# An antibody Fv against a putative peptide with a Nif11-like leader

The target was a putative ribosomally synthesized peptide with a Nif11-like leader, from Prolixibacteraceae.

Target sequence: MAINDAMKFIRESQKDYELRKQVNQCTPDDLFEKLKALGYEFDQSEFEESINMMHVKCQFEEQANQLMQTDMWFKMLLS

Starting Fv, numbered sequentially along each chain: VH: QVQLQESGPGLVAPSQSLSITCTVSGFSLTSYSVNWVRQPPGKGLEWLGMIWRDGSTSYNSALKSRLSISKDNSKSQVFLKMNSLHTDDTARYYCARRQLSRMDYWGQGTTVTVSS VL: DIVLTQSPASLSASVGETVTITCRASGNVYKFTAWYQQKQGKSPQLLVYYADYLADGVPSRFSGSGSGTQYSLKINSLQPDDFGSYYCQHYMDDVFTFGGGTKLEIK

Backbone model:
């Protein structure tokens, strides 16, 4: 299920330096193909839904800040 | 290999317009945004604006009324136009490729002097 | 608009020393910061991005750190080639902003 891949990517990209470094080398045109090769298959809408679902569950400001940072980062990857 | 190169007029009179061309190679303007940055002699870097992959633009709010950035994707060229020049606009002008929240490749810059 | 206050404005140090340059933002910039080195007469070169990622080819004696509003560039074991100016930069809401710069002079 693509939502599960998006949530897995969000969690792992927050703590995995090498994953984030590899993704930071992408262009918008090759982003989702690269993510699929890394084991994450999802589209933009599934990412946005995953951010929203995880944000609702946040209990602390730092958790919400990390999700906001991740959401802002992903939007940059697309632009 | 990624390269950017600026070409400008050198000397321009006050109140006139500045036009600078950034010619890029090693990447497509449909895949990357390009920034303009200037540096007055002996001073720091100042971001002027950028042109996005889709041709839309973002500008430094303090300079927005005088700036126009455009591009020709097929010629691999980005253009900076600045109107109503002052002597304070004397600077080295750079173009730089945007990579997410950073500028990873820069041109060598071109010096523009605004003087009577 | 976010303002970056960079300090110190100038710094002298000896080869082999460790120096730290700081960049303070007027609001949370979520680690969307970079550091650039500019040697005399040359274009800026990217050193660090996303607060603490080294750009390709940058020696490991350079490191970035920080979060929220406070960011730093640390240079361990200064070399003669490290002479020049250093700039922090942030990106947010489609706007880039630079700090005022730090001139590093090697004794």
């Amino acid at each position: 299920m693509a939502i599960n891949d998006a949530m897995k990517f969000i969690r792992e990209s927050q703590k995995d330096y090498e994953l984030r470094k590899q993704v930071n080398q992408c262009t918008p045109d090759d982003l989702f193909e690269k993510l699929k090769a890394l084991g994450y298959e999802f589209d933009q809408s599934e990412f946005e839904e995953s951010i929203n679902m995880m944000h609702v569950k946040c209990q602390f400001e730092e958790q919400a800040n990390q999700l906001m940072q991740t959401d802002m980062w992903f939007k940059m990857l697309l632009s | 290999q990624v390269q950017l190169q600026e070409s400008g007029p050198g000397l321009v009179a006050p109140s006139q317009s500045l036009s600078i061309t950034c010619t890029v190679s090693g990447f497509s303007l449909t895949s990357y945004s390009v920034n303009w940055v200037r540096q007055p002699p002996g001073k720091g870097l100042e971001w002027l604006g950028m042109i996005w992959r889709d041709g839309s633009t973002s500008y430094n709010s303090a300079l927005k009324s005088r700036l126009s950035i455009s591009k020709d994707n097929s010629k691999s060229q980005v253009f900076l136009k600045m109107n109503s020049l002052h002597t304070d606009d004397t600077a080295r002008y750079y173009c730089a490729r945007r990579q997410l929240s950073r500028m990873d490749y820069w041109g060598q810059g071109t010096t523009v002097t605004v003087s009577s | 608009d976010i303002v970056l206050t960079q300090s110190p404005a100038s710094l002298s140090a000896s080869v082999g020393e460790t120096v730290t340059i700081t960049c303070r933002a007027s609001g949370n910039v979520y680690k969307f910061t970079a550091w650039y080195q500019q040697k005399q007469g040359k274009s800026p070169q990217l050193l660090v991005y996303y607060a603490d990622y080294l750009a390709d080819g940058v020696p490991s004696r350079f490191s970035g750190s920080g979060s929220g509003t406070q960011y730093s560039l640390k240079i361990n074991s200064l070399q003669p080639d490290d002479f020049g100016s250093y700039y922090c930069q942030h990106y947010m809401d489609d706007v880039f902003t630079f700090g005022g710069g730090t001139k590093l002079e090697i004794k």

All structures and effects on binding described here were predicted by computer rather than measured in a laboratory.

## VH Ser31Asn and VL Phe32Leu

The starting Fv was the first template, the design to beat. Its VH Ser31 grazed the target's Asp29, while VL Phe32 lay against target Gln69, Met72, Trp73 and Met76.

The Ser31Asn/Phe32Leu variant lost much of its predicted affinity and could not be placed reliably on the target. Leucine may have covered that largely hydrophobic patch less well than a ring, but neither swap was tested alone. Both were dropped.

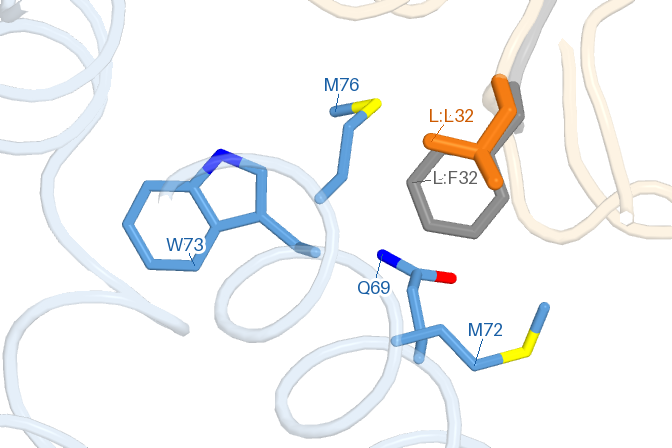
VL Phe32Leu beside target Gln69, Met72, Trp73 and Met76, with the old side chain gray, the new one orange and target residues blue. Only one of the repeated predictions is pictured each time, with dashes for its possible hydrogen bonds; some don't hold up in repeat predictions, and the text doesn't count them.

## VH Arg98Thr and VL Tyr30Trp

VH Arg98 hydrogen-bonded to target Ser79, including its backbone. VL Tyr30 rested on target Asn65, Met68, Gln69 and Met72.

Swapping in threonine and tryptophan left an about equally good binder in the prediction, so the template stood. Thr98 made no lasting contact. Trp30 lost Asn65 but gained a backbone hydrogen bond to Gln69. Nearby, VH Gln99 bonded to the backbone of target Gln25 and Cys26, while VL Tyr50 traded target Arg20 for Trp73. Gains and losses may have cancelled.

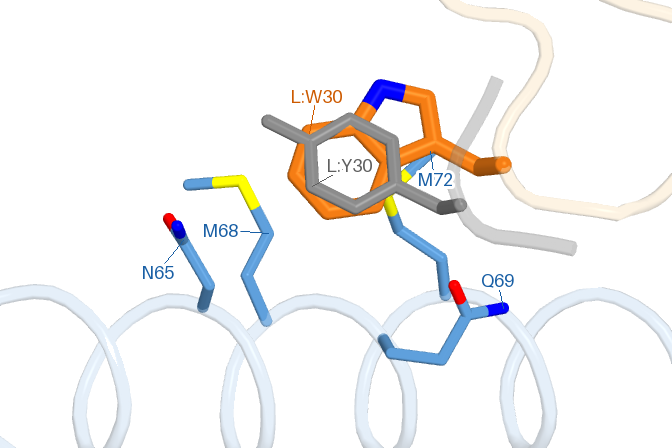
VL Tyr30Trp beside target Asn65, Met68, Gln69 and Met72.

## VH Arg53Val and VL Tyr91Val

VH Arg53 leaned on target Pro28 and formed a salt bridge with Asp29. VL Tyr91 touched target Met76.

Modelled with the target, the double-valine variant seemed a far weaker binder, with no dependable binding position, and was discarded. Valine is short and uncharged, so it could not preserve the salt bridge and probably offered Met76 less surface. Either loss could have been responsible.

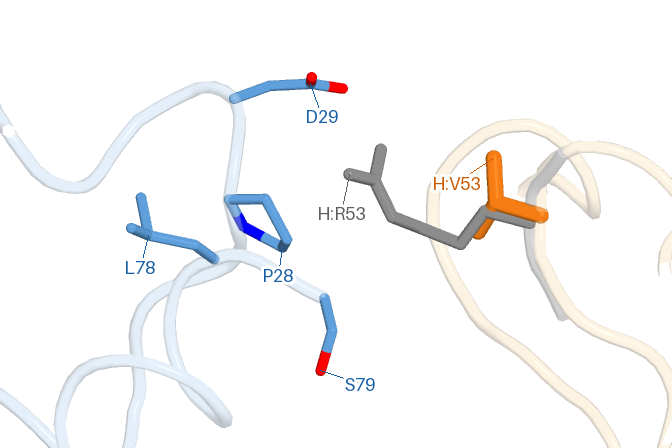
VH Arg53Val, overlaid on the template's pose, with target Pro28, Asp29, Leu78 and Ser79.

## VH Trp52Leu

VH Trp52, in CDR-H2, sat against target Ser79.

Predicted binding by the Trp52Leu variant resembled that of the template, which was retained. Leucine had no persistent target contact, but neighbouring VH Arg53 now touched Ser79. A large ring apparently added little against this small polar residue.

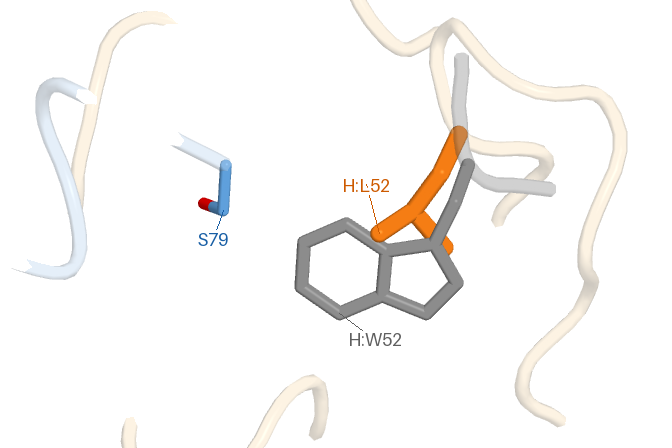
VH Trp52Leu beside target Ser79.

## VH Val34Phe and VL Tyr91Phe

VH Val34 had no regular contact with the target, whereas VL Tyr91 met target Met76.

The Val34Phe/Tyr91Phe variant gained predicted affinity and became the template. Phe34 also stayed clear of the target, and Phe91 kept the Met76 contact, so the contacts did not explain the gain. Removing a hydroxyl beside methionine might have helped, as might altered packing within VH, but the swaps could not be credited separately.

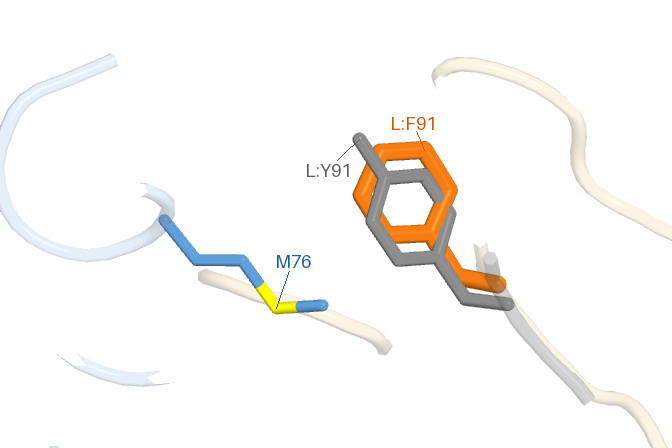
VL Tyr91Phe beside target Met76.

## VH Arg98Val

In the new template, VH Arg98 hydrogen-bonded to target Ser79 and to the backbones of both Met76 and Ser79.

Swapping in valine left a weaker predicted binder, and arginine stayed. Val98 did not engage the target, and VH Ser101 slipped off Met76. The lost hydrogen bonds were a plausible cost. Threonine had also forfeited bonds here without a net penalty, however, so the cost may depend on the side chain or on the other swaps present.

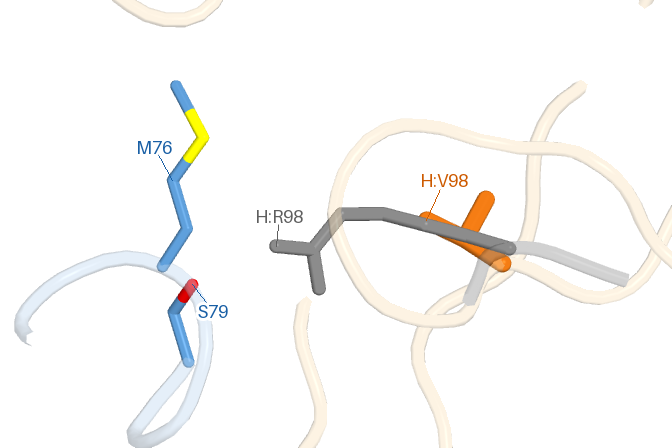
VH Arg98Val with target Met76 and Ser79.

## VL Tyr53Thr

VL Tyr53 lay along target Tyr17, Arg20 and Lys21 and hydrogen-bonded to the Tyr17 backbone.

The modelled Tyr53Thr variant seemed much the same as a binder and was not kept. Threonine still touched Tyr17 and Lys21 but lost Arg20 and the hydrogen bond. VL Tyr50 also lost its bond to Arg20. Fresh contacts with target Gln25, Gln69 and Trp73 may have compensated.

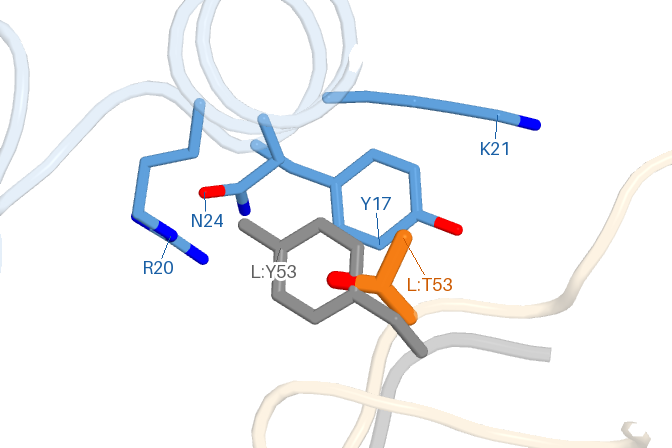
VL Tyr53Thr with target Tyr17, Arg20, Lys21 and Asn24.

## VH Thr30Arg

VH Thr30, in CDR-H1, had no consistent target contact.

Computed binding by the Thr30Arg variant was close to the template's, and threonine stayed. Arginine found no partner either, which probably made its charge unimportant. Elsewhere, VH Leu100 lost contact with target Met76 at no evident cost.

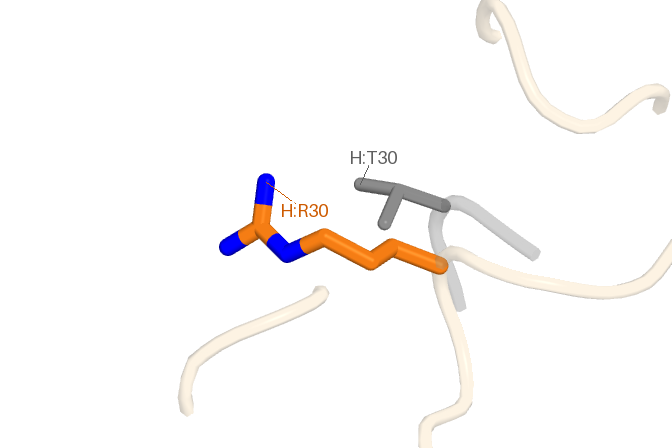
VH Thr30Arg, with no target residue near enough to draw.

## VL Lys31Gln

VL Lys31 sat between two aromatic contact residues in CDR-L1 but did not itself engage the target.

The Lys31Gln variant gained affinity in the prediction and became the template. Gln31 hydrogen-bonded to target Gln69, a natural pairing because each amide can both donate and accept. That bond probably helped, although other contacts shifted too. VL Tyr50 left Arg20 for Trp73, VL Asp52 made a backbone hydrogen bond with Tyr17, and VH Arg53 bonded to the Leu78 backbone.

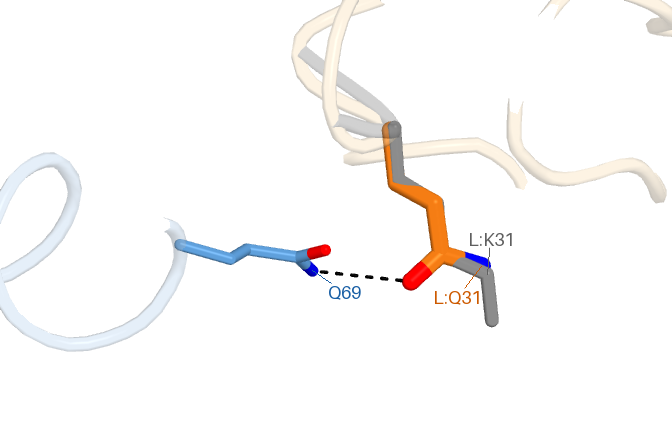
VL Lys31Gln beside target Gln69.

## VH Ser101Ile

VH Ser101, in CDR-H3, only brushed target Met76.

Swapping in isoleucine gave a stronger predicted binder, which became the template. Ile101 settled against Met76, with no contact changes elsewhere. A larger nonpolar side chain probably buried the methionine better than serine's small polar one had.

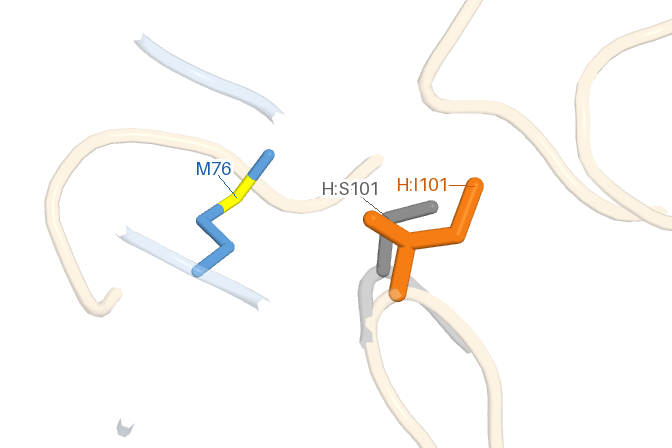
VH Ser101Ile beside target Met76.

## VH Thr30Tyr

In this template, VH Thr30 made glancing contact with target Asp29.

Modelled in the complex, the Thr30Tyr variant seemed no different as a binder and was set aside. Tyrosine formed no lasting contact. Together with the arginine result, this suggested that the position lay too far out to contribute much.

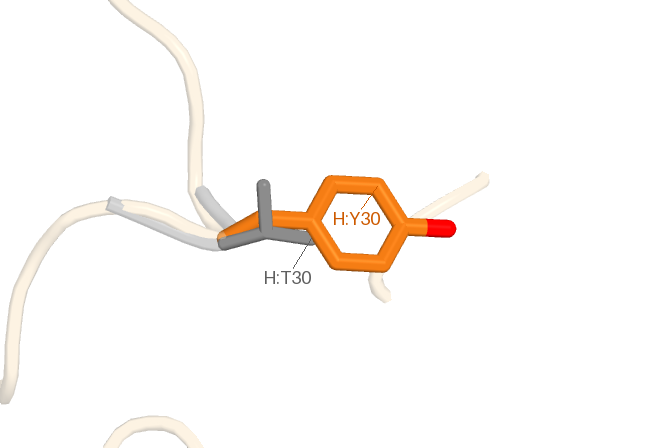
VH Thr30Tyr, with no target residue within drawing range.

## VH Trp52Leu on the updated template

VH Trp52 still touched target Ser79 when leucine was tried again.

Predicted binding by this variant roughly matched the template's, so tryptophan remained. Leu52 again lost Ser79, and this time no other contact replaced it. That strengthened the inference that the ring contributed little.

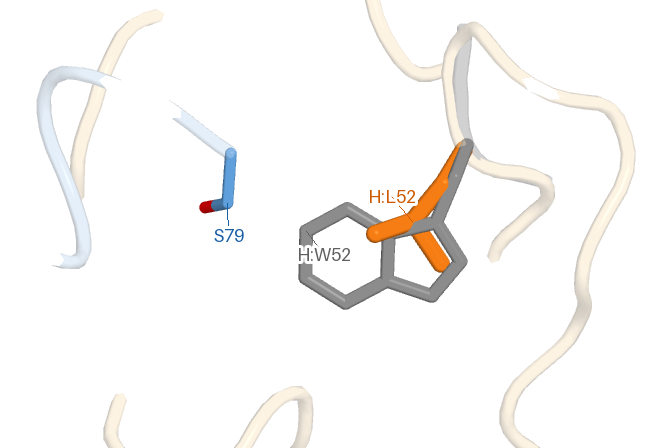
VH Trp52Leu on the updated template, beside target Ser79.

## VL Tyr30Trp

VL Tyr30 now covered target Met68, Gln69 and Met72 and had a backbone hydrogen bond to Gln69.

The Tyr30Trp variant kept about the same predicted affinity and was not carried forward. Tryptophan preserved those contacts and reached Asn65, while VL Tyr50 lost its hydrogen bond to Gln69. Either ring apparently suited the methionines, with no net benefit from the larger one.

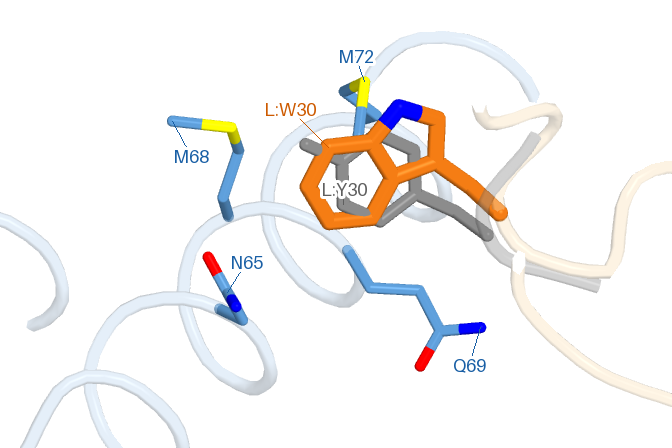
VL Tyr30Trp on the updated template, beside target Asn65, Met68, Gln69 and Met72.

## VH Trp52Thr

This swap placed a small polar residue where VH Trp52 met target Ser79.

Swapping in threonine left a comparable binder in the model, and the template stood. Thr52 did not hold on to Ser79, while VL Met92 picked up target Met72. As with leucine, the tryptophan contact appeared dispensable.

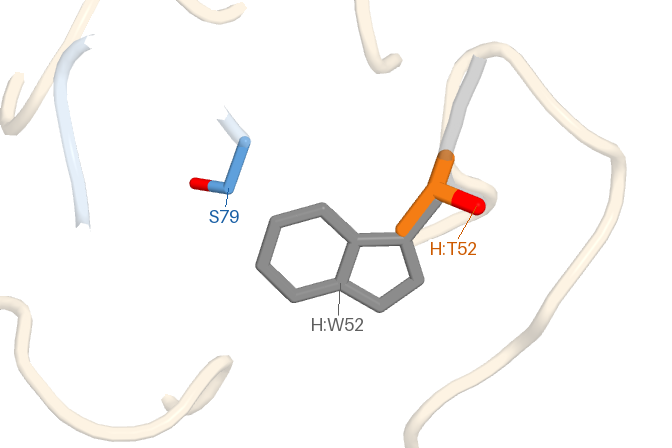
VH Trp52Thr beside target Ser79.

## VL Tyr50Arg

VL Tyr50 hydrogen-bonded to target Gln69 and rested against Trp73.

The modelled Tyr50Arg variant seemed a much weaker binder and was rejected. Arg50 still touched Trp73 but brought a positive charge close to target Arg20. The hydrogen bonds to Gln69 from VL positions 30, 31 and 50 disappeared, as did the bond from VL Tyr53 to the Tyr17 backbone. Charge repulsion probably unsettled this part of the interface.

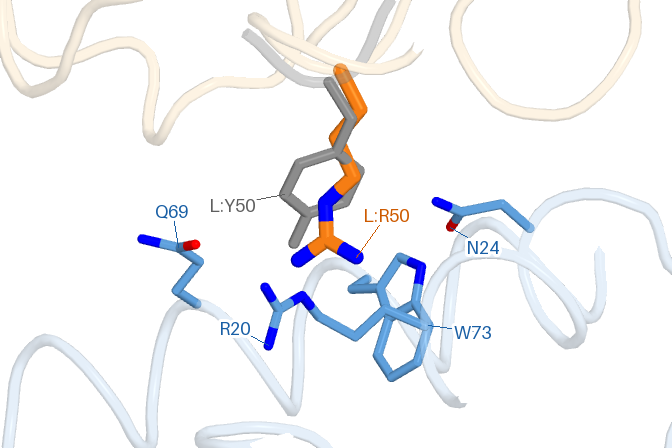
VL Tyr50Arg with target Arg20, Asn24, Gln69 and Trp73.

## The resulting design

The best design carried VH Val34Phe and Ser101Ile with VL Lys31Gln and Tyr91Phe. It was predicted to bind far better than the starting Fv, through a confidently modelled interface.

Final Fv: VH: QVQLQESGPGLVAPSQSLSITCTVSGFSLTSYSFNWVRQPPGKGLEWLGMIWRDGSTSYNSALKSRLSISKDNSKSQVFLKMNSLHTDDTARYYCARRQLIRMDYWGQGTTVTVSS VL: DIVLTQSPASLSASVGETVTITCRASGNVYQFTAWYQQKQGKSPQLLVYYADYLADGVPSRFSGSGSGTQYSLKINSLQPDDFGSYYCQHFMDDVFTFGGGTKLEIK

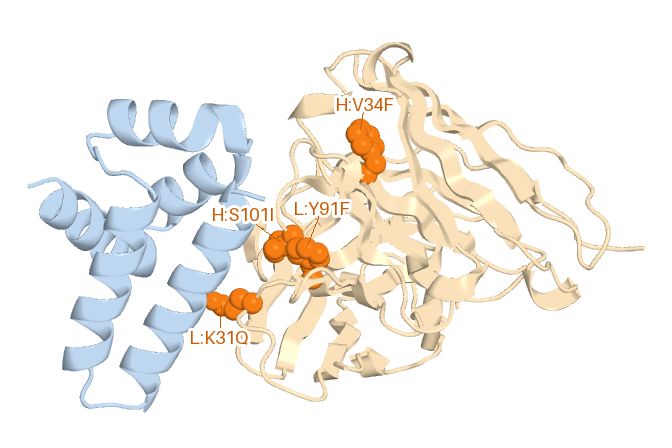
The final complex, with the target pale blue, the Fv pale orange and side chains that differ from the start as orange spheres.

## What this target wants from a binder

The predictions favored nonpolar cover for the target's helical patch of Met68, Met72, Trp73 and Met76. Met76 was surrounded by VH Leu100 and Ile101 and VL Phe32 and Phe91, with isoleucine preferred over serine at VH 101. Tyrosine or tryptophan served at VL 30.

Around that patch, they favored hydrogen-bond partners: glutamine at VL 31 and tyrosine at VL 50 for target Gln69, and arginine over valine at VH 98 for Ser79 and the nearby backbone. VH Gln99 and Arg102 bonded to the backbone from target Asn24 to Cys26, but were never varied.

The clearest thing to avoid was arginine at VL 50, near target Arg20. Shrinking VL Phe32, or replacing VH Arg53 or the VL 91 ring with valine, also looked risky, although those large predicted losses came only from paired swaps. VH 30, VH 52 and VL 53 tolerated the replacements tried, with no predicted gain.